# Reshaping a nanobody against archaeal HypA

Our target was HypA, an archaeal protein that helps deliver nickel to hydrogenases. The site lay across loops and short strands, offering aromatic side chains, acidic groups and exposed backbone.

The target sequence: MDAKAVAAEIVQSAKEAAKKMHITTMTVEVGQFATISVPDLAKEIALLLPFSSVDIEEKKARVKCGCGFEGAPEIQTSGAEGTPDFSCPKCKKKYPQVLEGDSVELKDIEVE

The starting nanobody: EVQLVESGGGLVQAGGSLRLSCVASGIIIENNIIAWYRQPPGNERDWVATIMSRVINYADSVKGRFTVSRDNAKNTLYLQMNSLEPEDTATYYCWDRQDQIWGQGTLVTVSS

The two are predicted to dock like this:
Amino acid sequence: MDAKAVAAEIVQSAKEAAKKMHITTMTVEVGQFATISVPDLAKEIALLLPFSSVDIEEKKARVKCGCGFEGAPEIQTSGAEGTPDFSCPKCKKKYPQVLEGDSVELKDIEVE
Amino acid sequence: EVQLVESGGGLVQAGGSLRLSCVASGIIIENNIIAWYRQPPGNERDWVATIMSRVINYADSVKGRFTVSRDNAKNTLYLQMNSLEPEDTATYYCWDRQDQIWGQGTLVTVSS
């Protein structure tokens, strides 16, 4: 993922939510499956909001498998193709449907 | 039956641009993890880019030159290739990670 482009999108959303108020704190969730450099994302956001605090939190991935399992996937560290290699922990079927953790999202802002 | 069909390949001069398409059937492309790969003549397939939900990741060799986009209404993934170099010469494939299905490929030749 491109940290500069993602930062611009997130900051634009935060400014729209803040209307004309000053953003004091911004909380961003980075999905476990979002292949983005967290340091680079933080740097790009700080360039766009130099007088705001930015908190970045991990959002754990959640999957739903056809076997009925819904929860955290088993994850391999060898996912060199832009996403991790993952499977259902119950039935071991690879790549169950991803419900959460595949995005970078604005979680919250504080304004004054 | 899941099928991926690539198109848009051809002969282009160095510095030129091409736009490849990957049309999917049997899946909803927005819900799947789809990747672009390329196979240079006489070499192995190399990863180019992956899209999962709103996350797009690129190989370092194409970053800034290639752009992935998706048209959900047409169930189609695009690869916009700019500033093409002879080293980009390859057969380009799209790949559905969930179903582990490859398209037939489309040949891109970049002449110097």

All structures and binding outcomes here came from prediction, and none from measurement. Residues were numbered sequentially along each chain, without an antibody numbering scheme. A script chose the replacements, always in the binder, and each trial was built on and compared with the best design so far, which we will call the template.

## 1. p.Arg97Phe

We began in CDR3, where Arg97 formed a salt bridge with target Glu81, hydrogen-bonded to its backbone and to Thr83, and lay against Tyr95. With phenylalanine there, computed binding went up.

The ring packed on target Thr83 and Tyr95, and binder Thr50 gained contact with Gly82. Nonpolar packing apparently made up for the lost polar bonds. This became the template.

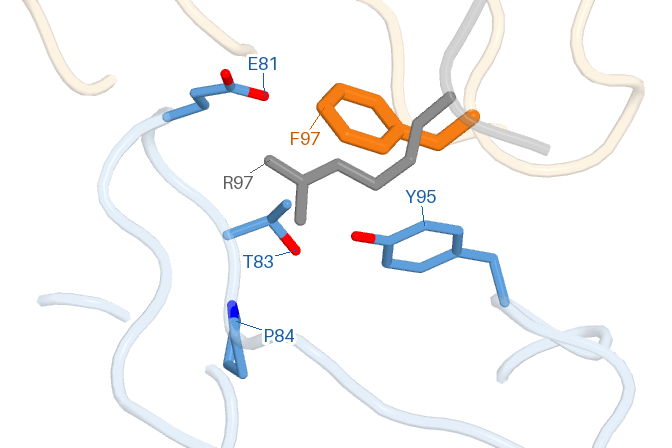
The p.Arg97Phe replacement beside target Glu81, Thr83, Pro84 and Tyr95, with the old side chain gray, the new one orange and target residues blue. The close-ups each come from a single predicted structure, whose polar contacts are dashed; the text goes by what most predictions agree on, which may be fewer bonds.

## 2. p.Met52Phe, p.Val55Leu and p.Phe97Lys

In CDR2, Met52 rested on target Phe33 and Asp102, and Val55 on Met1; in CDR3, Phe97 lay on Thr83 and Tyr95. The combination scored above the template, and all three replacements were kept.

Phe52 settled among target Phe33, Pro84, Phe86 and Val98. Leu55 reached Met1, Phe33, Ala34, Asp102 and Ser103. Lys97 preserved the ring's packing partners and added hydrogen bonds to Thr83 and the Pro84 backbone. Binder Thr50 traded packing on Gly82 for Thr83, and Tyr37 stopped packing on Glu81. Fuller coverage of a hydrophobic patch probably helped, though no replacement could be credited alone.

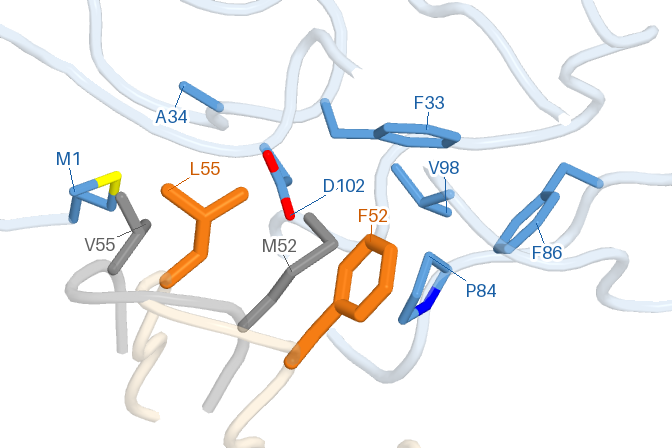
The p.Val55Leu and p.Met52Phe replacements among target Met1, Phe33, Ala34, Pro84, Phe86, Val98 and Asp102.

## 3. p.Asn57Glu

Asn57, in CDR2, hydrogen-bonded to the target's Met1 backbone and to Thr35, against which it also packed. Glutamate sent computed binding sharply down, and the template stayed.

No reliable bound arrangement emerged. An amide both donates and accepts hydrogen bonds, whereas the longer, charged glutamate only accepts, which probably suited these partners poorly.

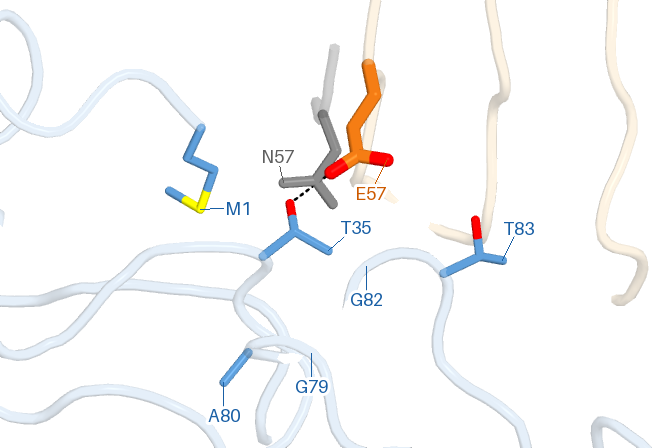
The p.Asn57Glu replacement near target Met1, Thr35, Gly79, Ala80, Gly82 and Thr83.

## 4. p.Asn32His, p.Ile56Thr and p.Gln98His

Asn32 in CDR1 had no consistent partner, Ile56 in CDR2 grazed target Met1, and Gln98 in CDR3 leaned on Tyr95. Computed binding rose, making this the new template.

The new side chains repeated those contact patterns, so their own contacts did not explain the gain. Binder Asn57, however, acquired hydrogen bonds to the backbone of target Gly79 and Ala80, perhaps through a small adjustment of its loop.

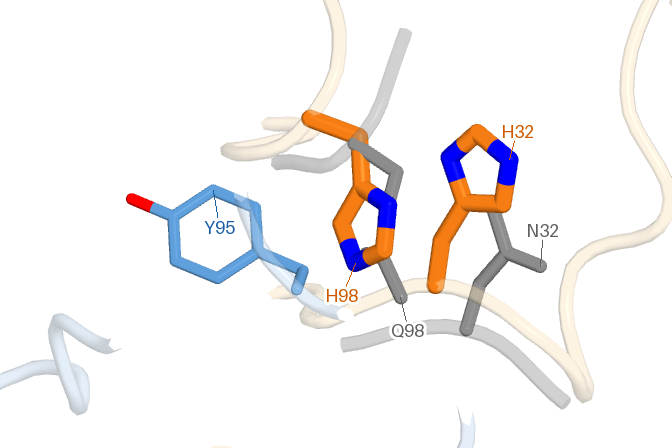
The p.Gln98His and p.Asn32His replacements, shown with target Tyr95.

## 5. p.Asn57Ser

Binder Asn57 now linked target Thr35 with the backbone of Met1, Gly79 and Ala80. The serine variant scored far below the template and was dropped.

Its placement on the target was uncertain. Serine was polar but probably too short to span those partners. Together with the glutamate result, this suggested that both the amide's reach and its chemistry mattered.

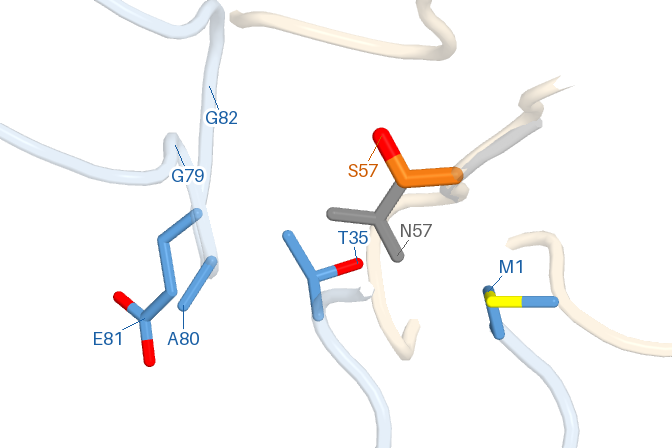
The p.Asn57Ser variant laid onto the template's pose, near target Met1, Thr35, Gly79, Ala80, Glu81 and Gly82.

## 6. p.Ile33Leu, p.Arg54Glu and p.Asn57Met

Binder Ile33, in CDR1, packed on target Thr83, Pro84 and Tyr95. Arg54, in CDR2, formed salt bridges with Asp102 and Glu105, while Asn57 held its hydrogen-bond network. Computed binding fell steeply, and we kept the template.

The complex could not be modelled with confidence. Glu54 would have faced like charges, and Met57 lacked the amide, but the blame could not be divided among the three.

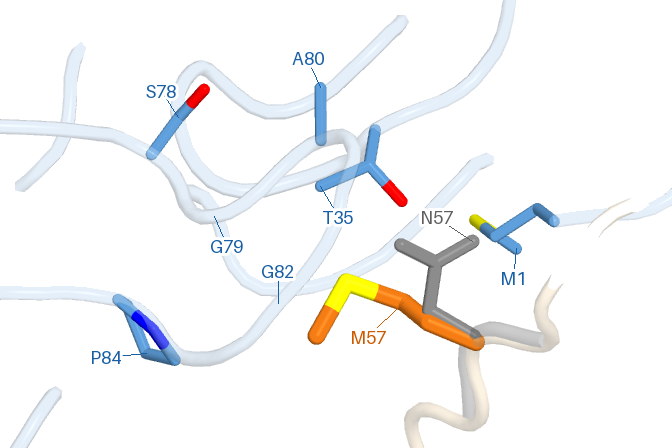
The p.Asn57Met replacement, with the variant laid onto the template's pose, near target Met1, Thr35, Ser78, Gly79, Ala80, Gly82 and Pro84.

## 7. p.Ile33Arg, p.Ala35Ser and p.Arg54Asn

In the binder's CDR1, Ile33 covered target Thr83, Pro84 and Tyr95, and Ala35 just brushed Thr83. Arg54 paired with Asp102 and Glu105. This set scored well below the template and was discarded.

No dependable pose was found. Putting a charge on a packing surface while removing one from the acidic pair could have hurt twice over; serine's share was unknown.

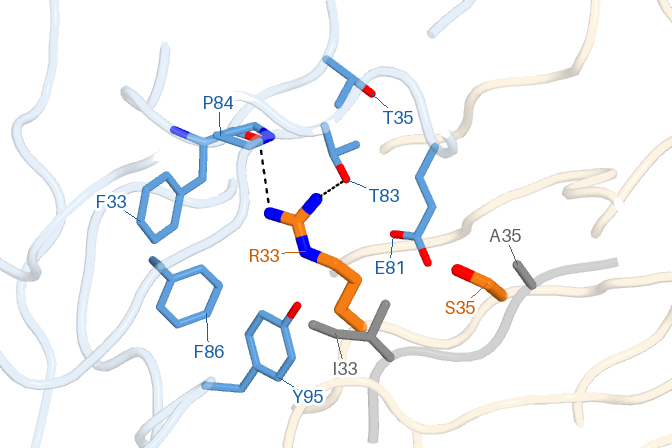
The p.Ile33Arg and p.Ala35Ser replacements near target Phe33, Thr35, Glu81, Thr83, Pro84, Phe86 and Tyr95.

## 8. p.Phe52Ser, p.Leu55Phe and p.His98Trp

Binder Phe52 occupied the hydrophobic patch around target Phe33 and Phe86, Leu55 lay beside Met1 and Ala34, and His98 rested on Tyr95. Down went computed binding, by a wide margin, leaving the template in place.

The prediction gave no trustworthy interface. Serine would have left the patch largely uncovered, and either larger ring might have crowded its surroundings.

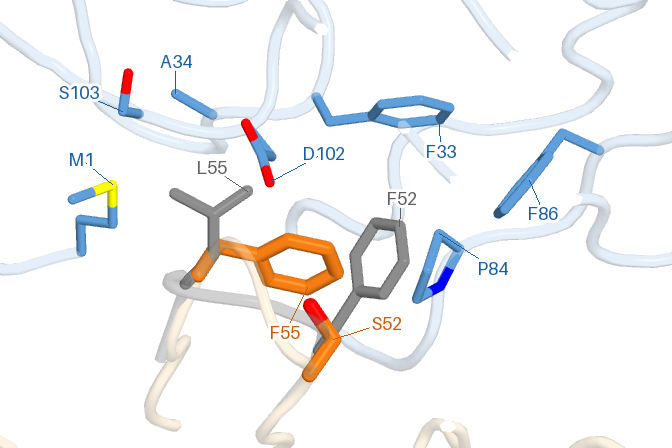
The p.Leu55Phe and p.Phe52Ser replacements, with the variant laid onto the template's pose, among target Met1, Phe33, Ala34, Pro84, Phe86, Asp102 and Ser103.

## 9. p.Arg54Tyr

Here the only change was to binder Arg54, the partner of target Asp102 and Glu105. Tyrosine scored far below the template and was not retained.

The nanobody shifted, Tyr54 made only glancing contact with Glu105, and binder Asn57 lost its bond to the Ala80 backbone. A neutral ring could not form the salt bridges, which seemed to help hold CDR2 in position.

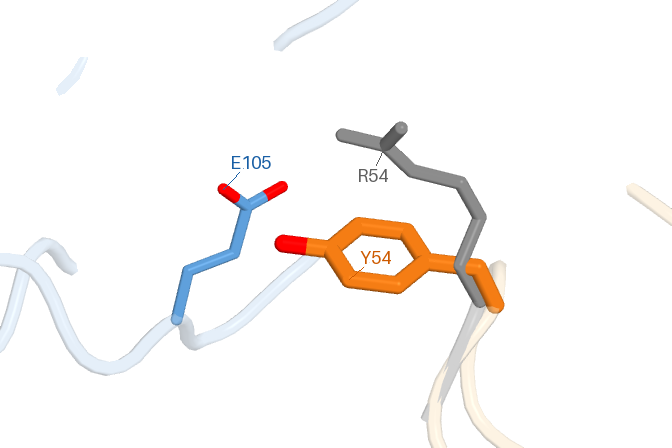
The p.Arg54Tyr replacement beside target Glu105, with the old binder laid onto the new pose.

## 10. p.Ile33Pro, p.Thr50Val and p.Leu55Phe

Binder Thr50, in CDR2, hydrogen-bonded to the target's Gly82 backbone and packed on Thr83. Ile33 also met Thr83, along with Pro84 and Tyr95, while Leu55 covered the surface around Met1 and Ala34. Computed binding dropped heavily, so the template stood.

The binding mode was unresolved. Valine lacked threonine's hydroxyl, proline could have distorted CDR1, and phenylalanine added bulk; any might have contributed.

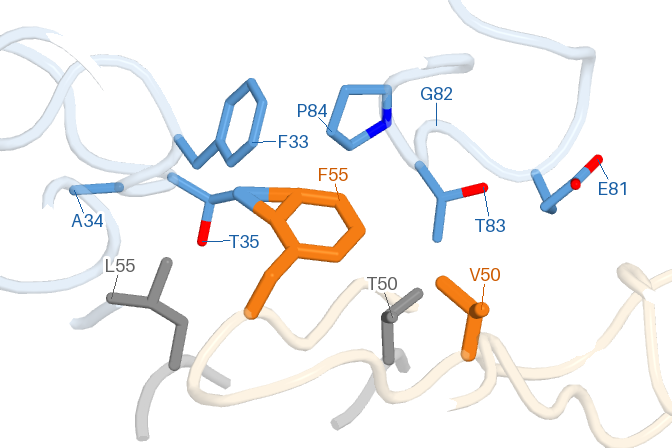
The p.Leu55Phe and p.Thr50Val replacements near target Phe33, Ala34, Thr35, Glu81, Gly82, Thr83 and Pro84.

## 11. p.Ile33Leu

This trial exchanged binder Ile33, seated on target Thr83, Pro84 and Tyr95, for its isomer. The variant scored far below the template and was set aside.

No convincing complex formed in the model. Size and hydrophobicity were essentially unchanged, so isoleucine's branching close to the backbone probably mattered, for packing or loop shape. This replacement alone could have accounted for the loss in trial 6.

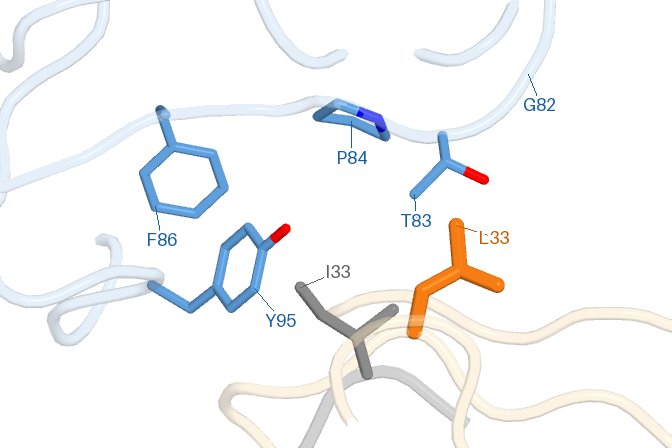
The p.Ile33Leu replacement beside target Gly82, Thr83, Pro84, Phe86 and Tyr95.

## 12. p.Ala35Asp

Binder Ala35 made only faint contact with target Thr83. With aspartate, computed binding went a long way down, and the template was retained.

The model could not place the binder reliably. A larger, charged group may have been hard to accommodate there, against either the target or the nanobody's own structure.

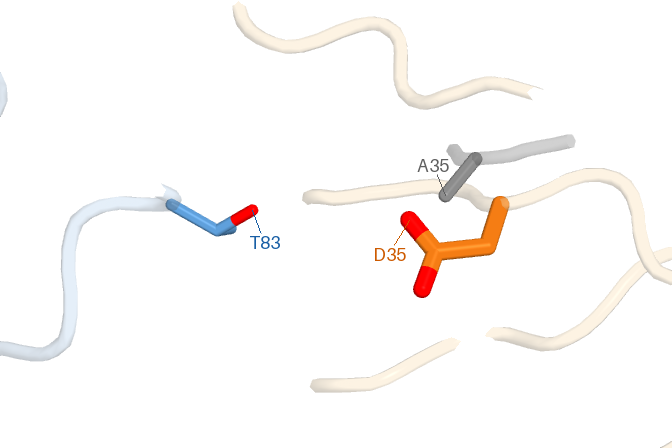
The p.Ala35Asp replacement next to target Thr83.

## 13. p.Arg54Ser, p.Leu55Phe and p.Lys97Ser

Binder Arg54 engaged the acidic pair, Leu55 packed nearby, and Lys97 bonded to target Thr83 and the Pro84 backbone while lying on Tyr95. The trio scored much below the template and went no further.

Its pose was uncertain. The serines removed both reach and charge, plausibly at a cost. Phe55 had again appeared in a losing design, but never by itself, so its effect remained open.

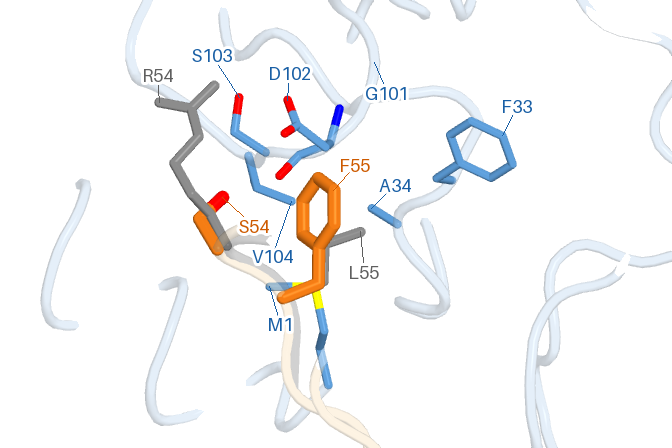
The p.Leu55Phe and p.Arg54Ser replacements, with the variant laid onto the template's pose, near target Met1, Phe33, Ala34, Gly101, Asp102, Ser103 and Val104.

## 14. p.Ser53Thr, p.Arg54Lys and p.Leu55Ile

Three CDR2 neighbours changed together. Ser53 hydrogen-bonded to target Asp102, Arg54 bridged Asp102 and Glu105, and Leu55 packed from Met1 across to Ser103. Computed binding declined steeply, and the template remained.

No credible interface emerged, although each replacement preserved its chemical class. Added branching near the backbone, or lysine's more limited bonding geometry, may have disturbed a close fit.

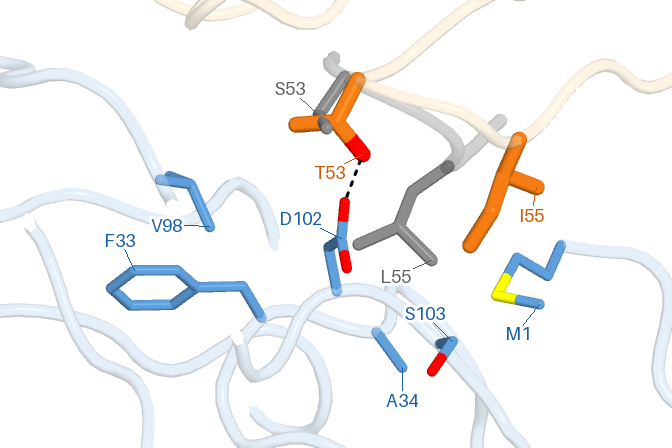
The p.Leu55Ile and p.Ser53Thr replacements among target Met1, Phe33, Ala34, Val98, Asp102 and Ser103.

## 15. p.Tyr58Glu

Binder Tyr58, in CDR2, had no lasting contact with the target. The glutamate variant scored above the template and took its place.

Glu58 only skimmed target Met1 and Asp2. Attraction to the target's amino terminus was conceivable, but such marginal contacts did not explain the gain.

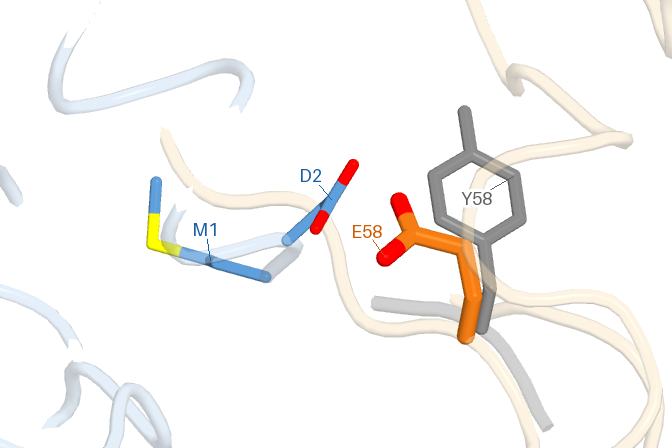
The p.Tyr58Glu replacement near target Met1 and Asp2.

## 16. p.Phe52Arg, p.Thr56Ile and p.Asn57Lys

Binder Phe52 sat in the hydrophobic patch, Thr56 grazed target Met1, and Asn57 tied Thr35 to nearby target backbone. Computed binding went far down, and these replacements were rejected.

The prediction settled on no secure pose. Arginine brought charge to a nonpolar surface and lysine displaced the amide. Both seemed likelier causes than restoring Ile56, which earlier templates had carried.

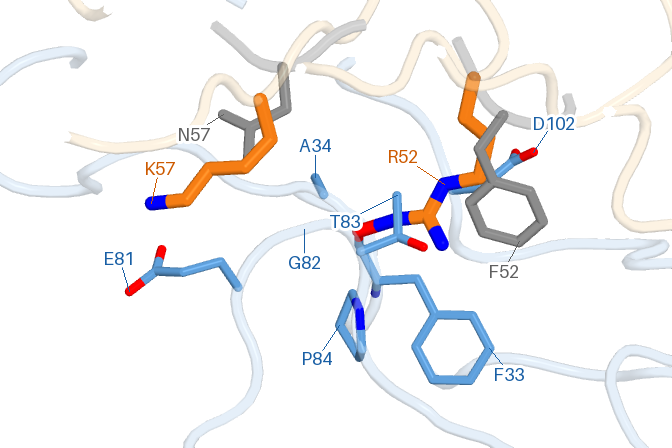
The p.Phe52Arg and p.Asn57Lys replacements near target Phe33, Ala34, Glu81, Gly82, Thr83, Pro84 and Asp102.

## What the predictions favored

The best design came from trial 15 and scored far above the start, with a confidently predicted interface. It carried p.Asn32His, p.Met52Phe, p.Val55Leu, p.Ile56Thr, p.Tyr58Glu, p.Arg97Lys and p.Gln98His.

Its sequence: EVQLVESGGGLVQAGGSLRLSCVASGIIIENHIIAWYRQPPGNERDWVATIFSRLTNEADSVKGRFTVSRDNAKNTLYLQMNSLEPEDTATYYCWDKHDQIWGQGTLVTVSS

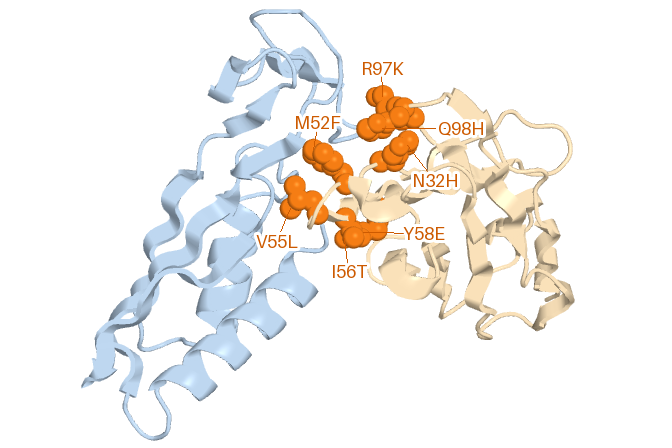
The whole final complex, with the target pale blue, the binder pale orange and side chains differing from the start as orange spheres.

The predictions favored a closely fitted CDR2. Single replacements supported Asn57, an amide spanning target Thr35 and nearby backbone, and Arg54, a positive group facing Asp102 and Glu105. In CDR1, they supported the branched Ile33 against Thr83, Pro84 and Tyr95, and a small, uncharged residue at 35.

Evidence from combinations favored aromatic Phe52 on the target's hydrophobic patch, aliphatic Leu55 beside it, and the hydroxyls of binder Thr50 and Ser53 toward the Gly82 backbone and Asp102. In CDR3, Lys97 offered both packing and hydrogen bonds, with His98 alongside on Tyr95. Framework Trp47 covered target Glu81 and Gly82, and Lys63 met Asp2, though neither was varied.

The binder's peripheral positions 32, 56 and 58 left room for change. The predictions argued against losing the amide at 57 or the arginine at 54, placing an acid at 35, or assuming that a similar side chain, even leucine for Ile33, would fit as well.